User: What surface does this antibody Fv cover on its target, an SMI1/KNR4 family protein from an unclassified Verrucomicrobium?
Target: MKVVASLFPPGANQDVIRAVRAVLPAAVPDDYFEFLARSDGGEVGFDEDDPAWFDCLQLYSSSEMLSLRSVFEELWPTFVVIGSDGGTQHLAYDMTAGEPWPLVMHLPGSGSTRVAATMTELAERYFRPVGEVIA
Starting design: VH: EVKLVESEGGLVQPGSSMKFSCTASGFDFQFYWMAWVRQVPGKGLEWVANINRSNSKKDYLDSLKSRFIISRDNAKNILYLQMSSLKSEDTATYYCAREDPPLGLRYWGQGTTLTVSS VL: DIVMTQSQKFMSTSVGDRVSVTCKASQNIEKLLAWYQQKPGQSPKALIYSASYRHSGVPDRFTGSGSGTDFTLTINNVQSEDLAYFCQQYYTPKLTFGGGTKLEIK

In silico complex, binder last:
Amino acid sequence: MKVVASLFPPGANQDVIRAVRAVLPAAVPDDYFEFLARSDGGEVGFDEDDPAWFDCLQLYSSSEMLSLRSVFEELWPTFVVIGSDGGTQHLAYDMTAGEPWPLVMHLPGSGSTRVAATMTELAERYFRPVGEVIA
Amino acid sequence: EVKLVESEGGLVQPGSSMKFSCTASGFDFQFYWMAWVRQVPGKGLEWVANINRSNSKKDYLDSLKSRFIISRDNAKNILYLQMSSLKSEDTATYYCAREDPPLGLRYWGQGTTLTVSS
Amino acid sequence: DIVMTQSQKFMSTSVGDRVSVTCKASQNIEKLLAWYQQKPGQSPKALIYSASYRHSGVPDRFTGSGSGTDFTLTINNVQSEDLAYFCQQYYTPKLTFGGGTKLEIK
């Protein structure tokens, strides 16, 4: 699967990151916030030659997290949603799987598929420059 | 500012084909699922189709699946709806919309009217 | 497909009234329901998401409630421009709408 599009905004400042920490469970791993400090959300798109479960990953910005956290908490209280595939699948920490919580793609009514053990792993694997091939 | 602008509508005869386009601006189009929704005059909203980023997942209203094709060109920021074997029942205003889960269809175009009449 | 039913197609009301528009899903859709408002000659406008949250700029006279299969949009202080309301599920990729409810303003 090949990266064909990407957008990595400037990192969030520490006051904003502290605000996001305050609305999230304490057990959310530090590497998620370290990623936000380097890139305030992000988006990657992949070519259709590799029919993965998702062809796009969107990580919510800090401002989107602040505005949407309570909505996701009400919808799915056992997940910490941090992004999506741009459609009906939600990228989230699975709080039921024991700490450190893995990252999954959650499809309402169908279930969840593990995509990474950590935000660092997710970012190194998927949030890559245009033209790179994902193993 | 998010903008969705549908192509000009028209009057066609039954059995004809028509293709609508929707030009997107003010956001990074290639990262969003897009949808078409239609409204028959005096009636409700009817979802027509949606499409993911890569064209690998397309969903249709079952009654339209054999005649309508949704597609997109991410380089041009254009969403398409190809309609064939048009019937008088297809007479409607057609809307382009952006999906924003969990927000639903957050942004809508102005709509474009297809009239299928002899 | 998930069928969305708005049992009242028309509701007679007057400016200043409180009305409730109902929507029923054919299966559990959790809270993945949106409400849209449509005024004459205009595109639909997003009003409520996730059953109960107002979009930015939507007046607090609009209140959404419900979960599972039964949902309600409550409109306080009905105004002359309040005309048609549609529910829509986005629990599945097939984004089905209710038939709509038109307010007939006296």
């Amino acid at each position: 699967m090949k990266v064909v599009a990407s957008l990595f905004p400037p990192g969030a400042n520490q006051d904003v990151i502290r605000a996001v920490r305050a609305v999230l469970p304490a057990a959310v791993p530090d590497d998620y916030f370290e990623f936000l400090a380097r890139s305030d959300g992000g988006e990657v798109g992949f070519d259709e030659d590799d029919p993965a479960w998702f062809d796009c990953l969107q990580l919510y910005s800090s401002s989107e997290m602040l505005s949407l956290r309570s909505v996701f908490e009400e919808l799915w209280p056992t997940f910490v949603v941090i992004g999506s595939d741009g459609g009906t699948q939600h990228l989230a920490y699975d709080m039921t799987a024991g700490e450190p919580w893995p990252l999954v793609m959650h499809l309402p009514g169908s279930g969840s598929t593990r995509v990474a053990a950590t935000m660092t792993e997710l970012a190194e694997r998927y949030f890559r420059p245009v033209g790179e091939v994902i193993a | 500012e998010v903008k969705l602008v549908e192509s000009e509508g028209g009057l066609v005869q039954p059995g004809s084909s028509m293709k609508f386009s929707c030009t997107a601006s003010g956001f990074d189009f290639q990262f969003y699922w897009m949808a078409w929704v239609r409204q028959v005059p005096g009636k409700g909203l009817e979802w027509v189709a949606n499409i993911n980023r890569s064209n690998s997942k397309k969903d249709y209203l079952d009654s339209l699946k054999s005649r309508f094709i949704i597609s997109r060109d991410n380089a041009k920021n254009i969403l398409y709806l190809q309609m064939s074997s048009l019937k008088s029942e297809d007479t409607a205003t057609y809307y382009c919309a952006r999906e924003d889960p969990p927000l639903g269809l957050r942004y809508w175009g102005q709509g474009t009217t297809l009239t299928v009449s002899s | 497909d998930i069928v969305m039913t708005q049992s009242q197609k028309f509701m007679s009301t007057s400016v200043g009234d409180r009305v409730s528009v109902t929507c029923k899903a054919s299966q559990n859709i959790e809270k993945l329901l949106a409400w849209y408002q449509q005024k004459p000659g205009q595109s639909p406008k997003a009003l409520i998401y996730s059953a109960s949250y107002r979009h930015s700029g939507v007046p607090d006279r609009f209140t959404g409630s419900g979960s599972g299969t039964d949902f309600t949009l409550t409109i306080n202080n009905v105004q002359s421009e309040d005309l048609a309301y549609f529910c829509q599920q986005y629990y599945t990729p097939k984004l089905t709408f209710g038939g709509g409810t038109k307010l007939e303003i006296k």

Reply: The heavy chain covers strands and loops around target Glu43, Asp55 and Gly86, while the light chain lies mainly along a helix bearing Val71, Glu74 and Leu75. Every structure and outcome here is computed, and none is measured. Numbering is sequential along each chain, not a standard antibody scheme. Each step is compared with the reference, the best design so far.

User: What happens with heavy-chain phenylalanine 31 to asparagine, asparagine 52 to phenylalanine and proline 102 to valine, plus light-chain glutamate 30 to valine?

Reply: Heavy-chain Phe31 packs against target Ala5, Ser6, Glu43, Val44 and Cys56. The other three touch target Asp55, Phe72 and Trp76, respectively. The variant ranks far lower. It has no reliable pose, so the cause is unclear, though losing that broad aromatic contact may contribute.

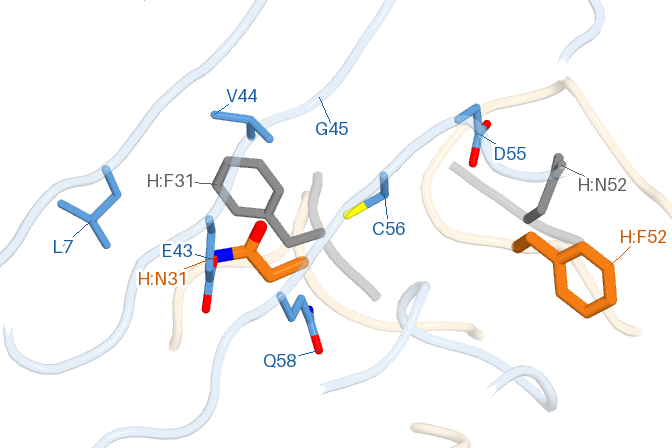
Heavy-chain phenylalanine 31 to asparagine and asparagine 52 to phenylalanine, overlaid on the earlier pose near target Glu43 and Asp55, with old side chains gray, new ones orange and target residues blue. Each close-up shows one of several predicted models, with close polar atoms joined by dashes; a bond that most other predictions lack is treated as absent in the text.

User: And heavy-chain arginine 106 to lysine?

Reply: This CDR-H3 arginine has no steady target contact. Predicted binding is about the same. Lysine makes none either and keeps the charge, and the reference stands.

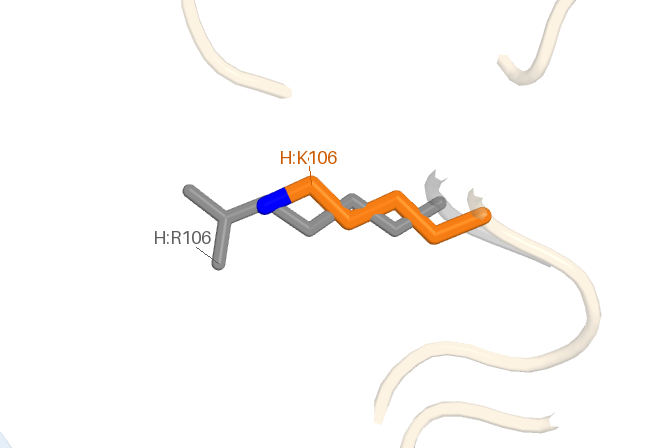
Heavy-chain arginine 106 to lysine, with no target residue close enough to draw.

User: What about heavy-chain tyrosine 32 to phenylalanine?

Reply: The tyrosine only grazes target Gln58 and Gly86. The design ranks level with the reference and is not kept. Phenylalanine has no steady contact, so the hydroxyl seems to add little.

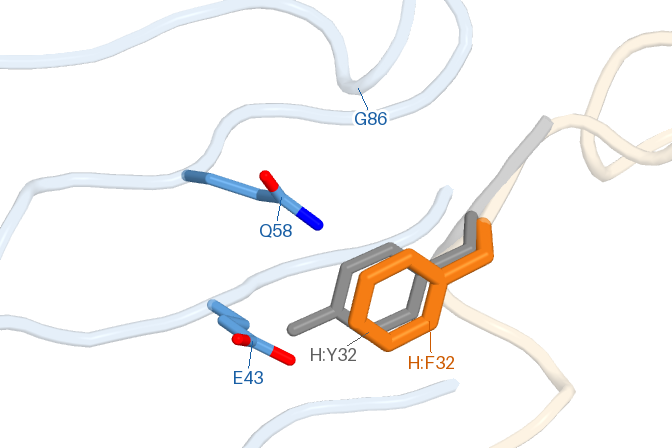
Heavy-chain tyrosine 32 to phenylalanine, near target Gln58 and Gly86.

User: Suppose we combine heavy-chain asparagine 52 to glycine, serine 54 to threonine and proline 102 to histidine with light-chain lysine 31 to arginine?

Reply: The first two hydrogen-bond to target Asp55, the proline rests on target Phe72, and the lysine forms a salt bridge with target Glu74. The rank hardly moves, so the reference stays. Glycine loses its contact, threonine and arginine preserve theirs, and histidine adds target Tyr60, Trp76 and His90. Gains and losses may cancel.

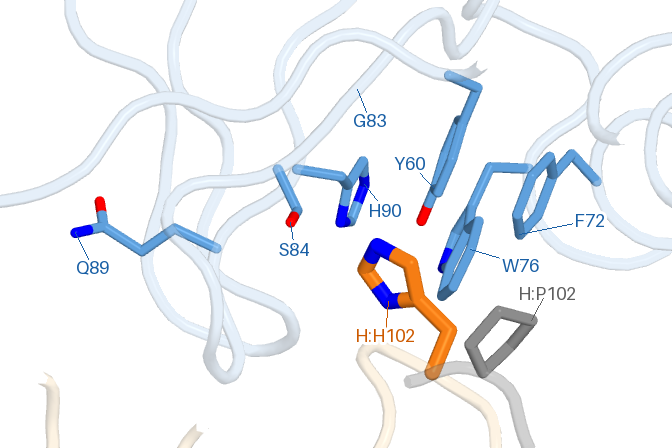
Heavy-chain proline 102 to histidine, among target Tyr60, Phe72, Trp76 and His90.

User: How about heavy-chain phenylalanine 31 to histidine and asparagine 55 to aspartate, with light-chain lysine 31 to glutamine and tyrosine 53 to arginine?

Reply: The phenylalanine covers the target's strands, the asparagine has no steady contact, and both light-chain residues engage target Glu74. This set is predicted to bind far worse. The pose shifts and histidine leaves the strand patch. Glutamine loses the salt bridge, although arginine makes one. No single edit can be blamed.

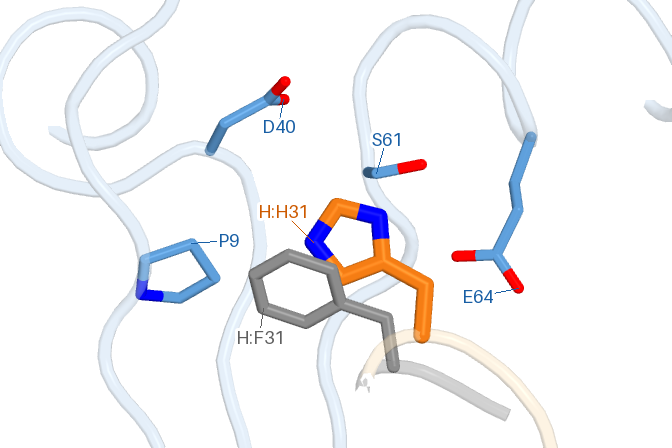
Heavy-chain phenylalanine 31 to histidine, with the designs superimposed, near target Pro9, Asp40, Ser61 and Glu64.

User: What does heavy-chain asparagine 55 to phenylalanine do alone?

Reply: The asparagine, in CDR-H2, makes no lasting contact. The edit is predicted to diminish binding. Phenylalanine makes none either, yet the pose shifts and heavy-chain Phe31 leaves target Ala5, Ser6 and Glu43. Both substitutions here accompany a shift, so asparagine may support the loop's shape.

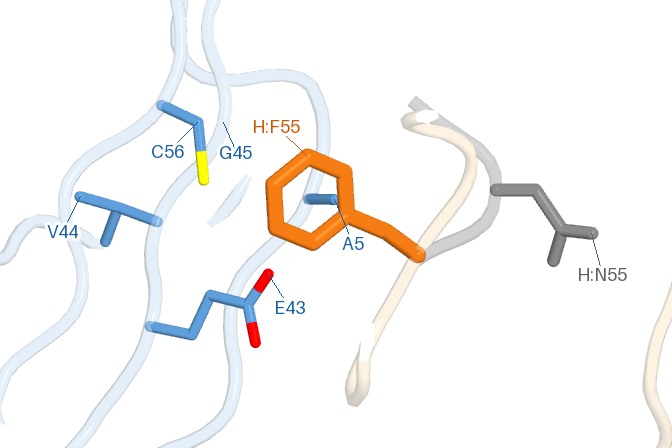
Heavy-chain asparagine 55 to phenylalanine, with the designs superimposed, near target Glu43, Val44 and Gly45.

User: And light-chain serine 50 to leucine?

Reply: This CDR-L2 serine brushes target Val71 and Leu75. With leucine, the design is less likely to bind, by the model. Leucine packs against both, but light-chain Tyr49 loses target Val71 and light-chain Leu32 loses target Leu75. The extra bulk probably displaces its neighbours.

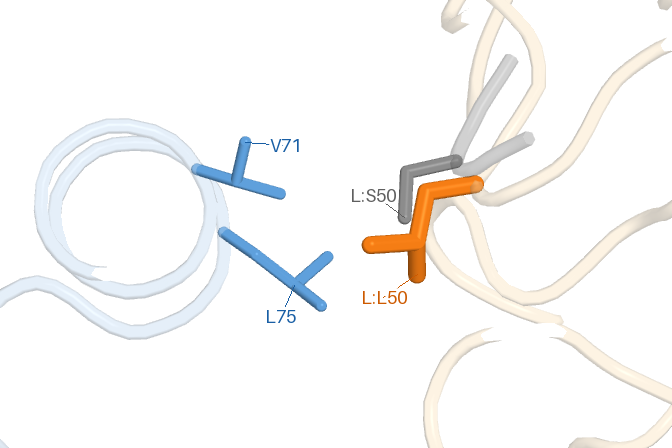
Light-chain serine 50 to leucine, beside target Val71 and Leu75.

User: What about light-chain glutamate 30 to isoleucine?

Reply: The glutamate hydrogen-bonds to target Trp76. The variant ranks lower. Isoleucine packs against target Leu75 and Trp76 but cannot accept a hydrogen bond, and heavy-chain Asn52 loses its bond to target Asp55. This site seems to prefer a polar partner.

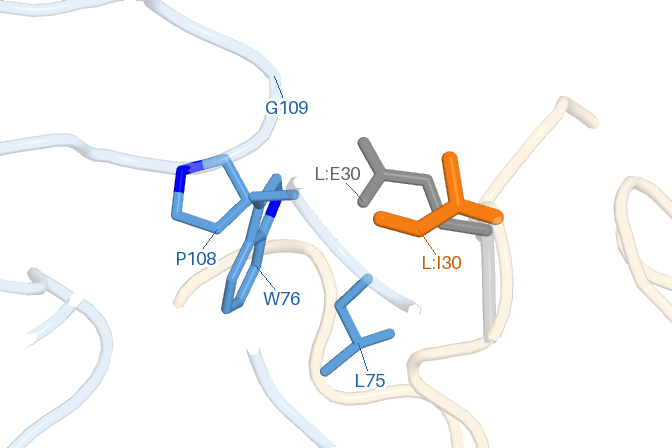
Light-chain glutamate 30 to isoleucine, beside target Leu75 and Trp76.

User: What comes of heavy-chain aspartate 28 to phenylalanine and tyrosine 32 to arginine, with light-chain tyrosine 49 to leucine and serine 52 to histidine?

Reply: The aspartate sits near the like charge of target Glu43, and the light-chain tyrosine packs on target Val71. The other two make only glancing contacts. The combination is predicted to bind better and becomes the reference. Phenylalanine reaches target Leu7, histidine hydrogen-bonds to target Glu74, leucine keeps the Val71 contact, and arginine only skims target Gln58. Relieved repulsion and new contacts may both help, but the credit is shared.

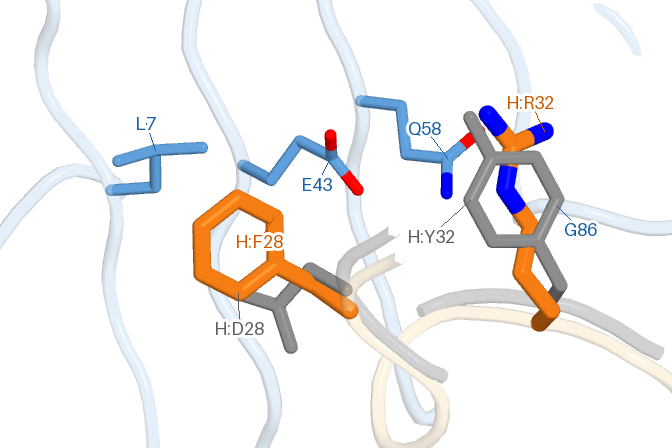
Heavy-chain aspartate 28 to phenylalanine and tyrosine 32 to arginine, near target Leu7, Glu43 and Gln58.

User: What if light-chain leucine 49 to tyrosine follows, restoring the original residue?

Reply: This framework leucine lies against target Val71. The reversal is predicted to boost binding and is carried forward. Tyrosine touches the same valine, and heavy-chain Ser56 now meets target Asp49. The ring may fit better, though the contacts hardly explain why. The previous gain apparently came despite the leucine.

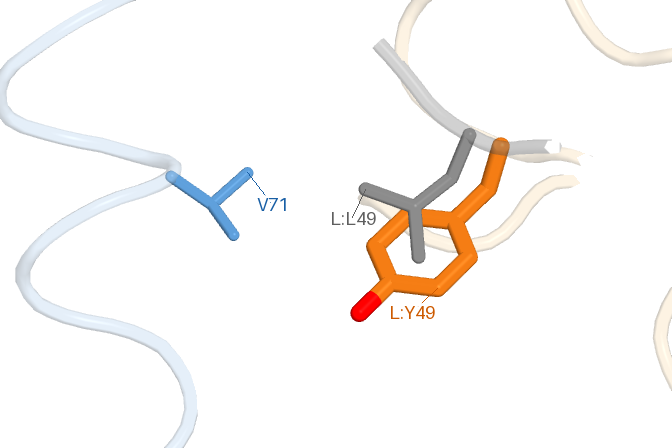
Light-chain leucine 49 to tyrosine, beside target Val71.

User: How do heavy-chain phenylalanine 31 to valine, tryptophan 33 to leucine, arginine 53 to lysine and proline 102 to leucine fare?

Reply: In order, the old residues cover the target's strand patch, Gly86 and Gly87, the area around Gly45, and Leu68 and Phe72. Together the edits are predicted to diminish binding. Valine covers less, and leucine at 33 scarcely reaches the glycines. Lysine gains a salt bridge with target Asp55 and leucine at 102 packs along the helix, but these probably cannot replace the broad aromatic surfaces.

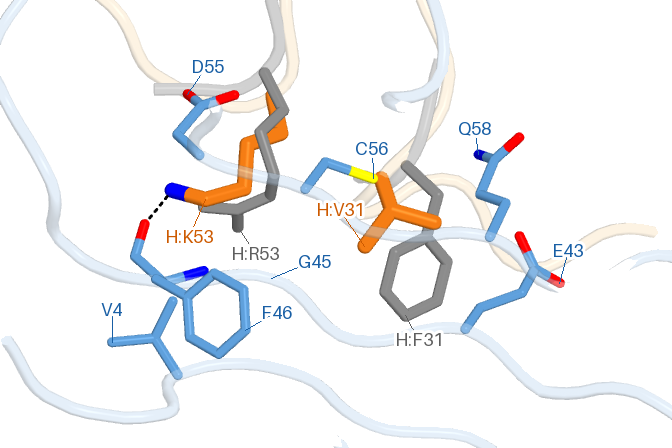
Heavy-chain phenylalanine 31 to valine and arginine 53 to lysine, near target Glu43, Asp55 and Cys56.

User: And heavy-chain phenylalanine 28 to aspartate, arginine 53 to tyrosine and arginine 106 to leucine, with light-chain histidine 52 to serine?

Reply: The phenylalanine touches target Leu7 and the histidine bonds to target Glu74. Heavy-chain Arg53 bonds to the backbone of target Phe46, while heavy-chain Arg106 has no steady partner. This design ranks lower. Tyrosine packs widely without that backbone bond, serine loses its bond, and leucine finds no contact. Aspartate again faces target Glu43, making repulsion a plausible contributor.

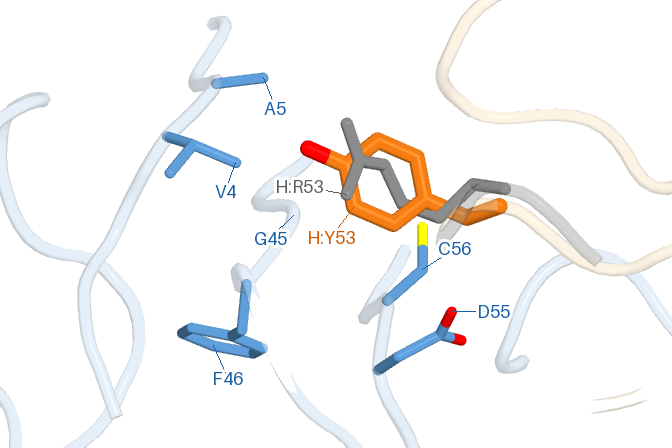
Heavy-chain arginine 53 to tyrosine, near target Gly45, Phe46 and Asp55.

User: What about heavy-chain arginine 53 to lysine, serine 54 to threonine and serine 56 to lysine, with light-chain tyrosine 49 to histidine?

Reply: The arginine and first serine contact target Asp55, the second serine target Asp49, and the tyrosine target Val71. The result is far less likely to bind, by the model. Lysine at 56 forms a salt bridge with target Asp49, and histidine keeps Val71. However, the bond to target Phe46 goes, threonine holds Asp55 less fully, and heavy-chain Phe31 loses target Val44, Cys56 and Gln58. Added charge pairing apparently cannot offset the poorer fit.

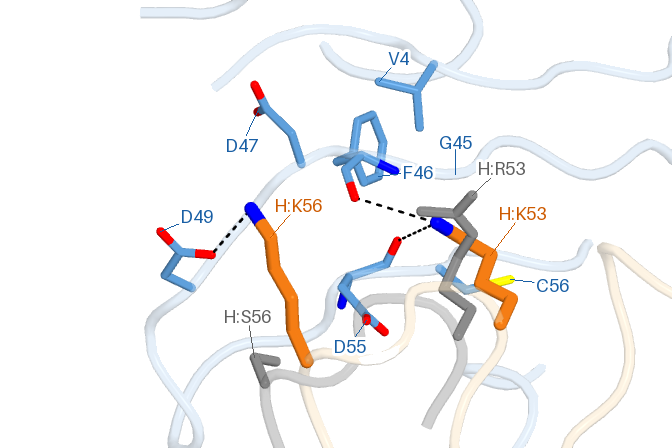
Heavy-chain arginine 53 to lysine and serine 56 to lysine, near target Asp49, Asp55 and Cys56.

User: Suppose heavy-chain asparagine 52 to glycine and arginine 53 to histidine join light-chain histidine 52 to serine and leucine 95 to phenylalanine?

Reply: The first three hydrogen-bond to target Asp55, Phe46 and Glu74, respectively, and the leucine has no steady contact. Predicted binding is essentially unchanged, and the reference holds. All three bonds disappear, but the new histidine preserves the arginine's packing, phenylalanine grazes target Thr88, and heavy-chain Trp33 bonds to the backbone of target Asp85. The lost bonds therefore look replaceable.

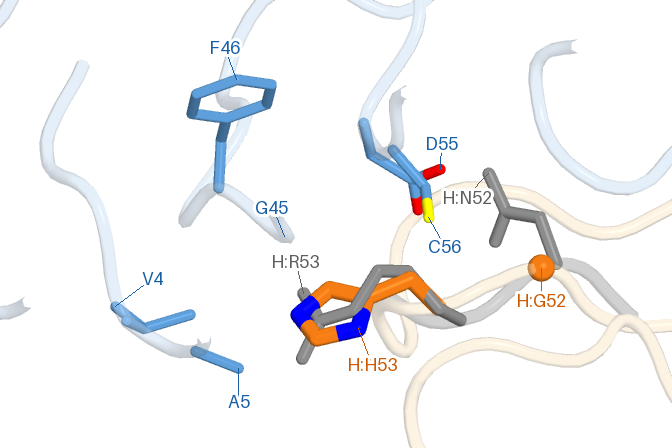
Heavy-chain arginine 53 to histidine and asparagine 52 to glycine, near target Gly45, Asp55 and Cys56.

User: And light-chain tyrosine 53 to histidine?

Reply: The tyrosine packs on target Val71 and hydrogen-bonds to target Glu74. The two designs rank about equally, so tyrosine stays. Histidine does both jobs, suggesting either polar ring suits.

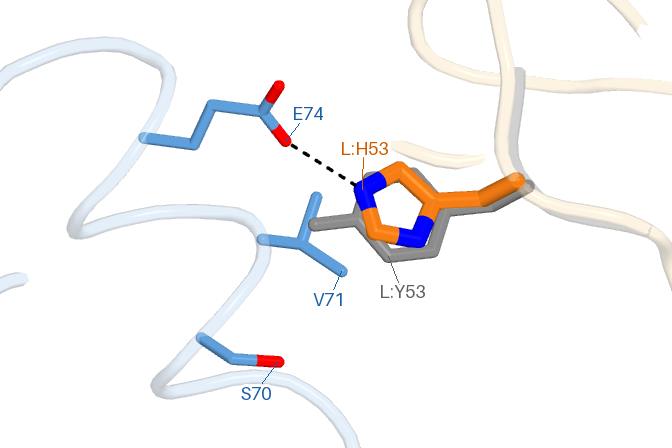
Light-chain tyrosine 53 to histidine, beside target Val71 and Glu74.

User: What about heavy-chain phenylalanine 28 to isoleucine?

Reply: The ring rests on target Leu7. The edit makes little difference to predicted binding and is not kept. Isoleucine hardly reaches that leucine, so avoiding a negative charge may matter more here than packing.

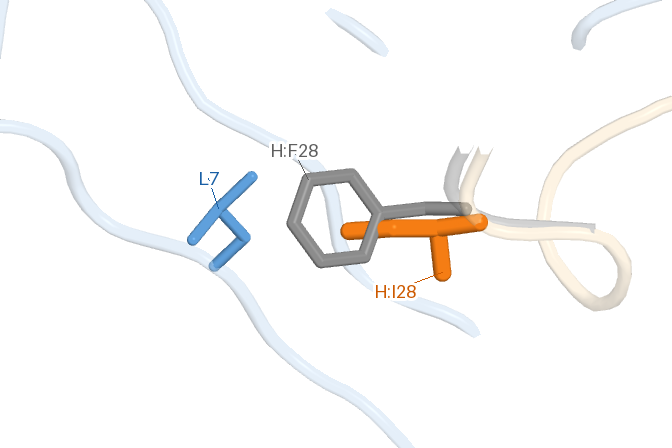
Heavy-chain phenylalanine 28 to isoleucine, near target Leu7.

User: Which design is best overall?

Reply: The one carrying heavy-chain aspartate 28 to phenylalanine and tyrosine 32 to arginine, plus light-chain serine 52 to histidine. It ranks far higher than the start, with a confidently predicted interface.
Final design: VH: EVKLVESEGGLVQPGSSMKFSCTASGFFFQFRWMAWVRQVPGKGLEWVANINRSNSKKDYLDSLKSRFIISRDNAKNILYLQMSSLKSEDTATYYCAREDPPLGLRYWGQGTTLTVSS VL: DIVMTQSQKFMSTSVGDRVSVTCKASQNIEKLLAWYQQKPGQSPKALIYSAHYRHSGVPDRFTGSGSGTDFTLTINNVQSEDLAYFCQQYYTPKLTFGGGTKLEIK

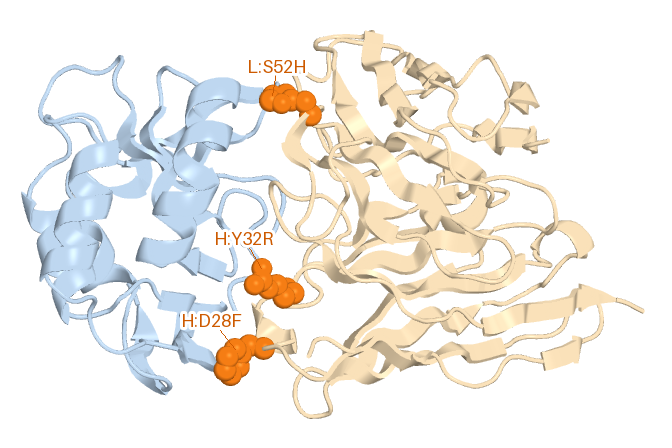
The whole final complex, target pale blue and binder pale orange, with side chains that differ from the start as orange spheres.

User: So what does this target want from a binder?

Reply: In the heavy chain, the predictions favor broad aromatics at Phe31 and Trp33, over the target's strands and glycine loop, though neither is edited alone. They also favor an uncharged residue at 28, a hydroxyl at 54 for target Asp55, and keeping Asn55.

In the light chain, they favor Glu30 for target Trp76, Tyr49 against target Val71 and a small residue at 50. Target Glu74 suits a positive side chain at 31 and a polar ring at 53.

They disfavor negative charge near target Glu43, bulk that crowds the helix, and new salt bridges gained at the cost of existing packing.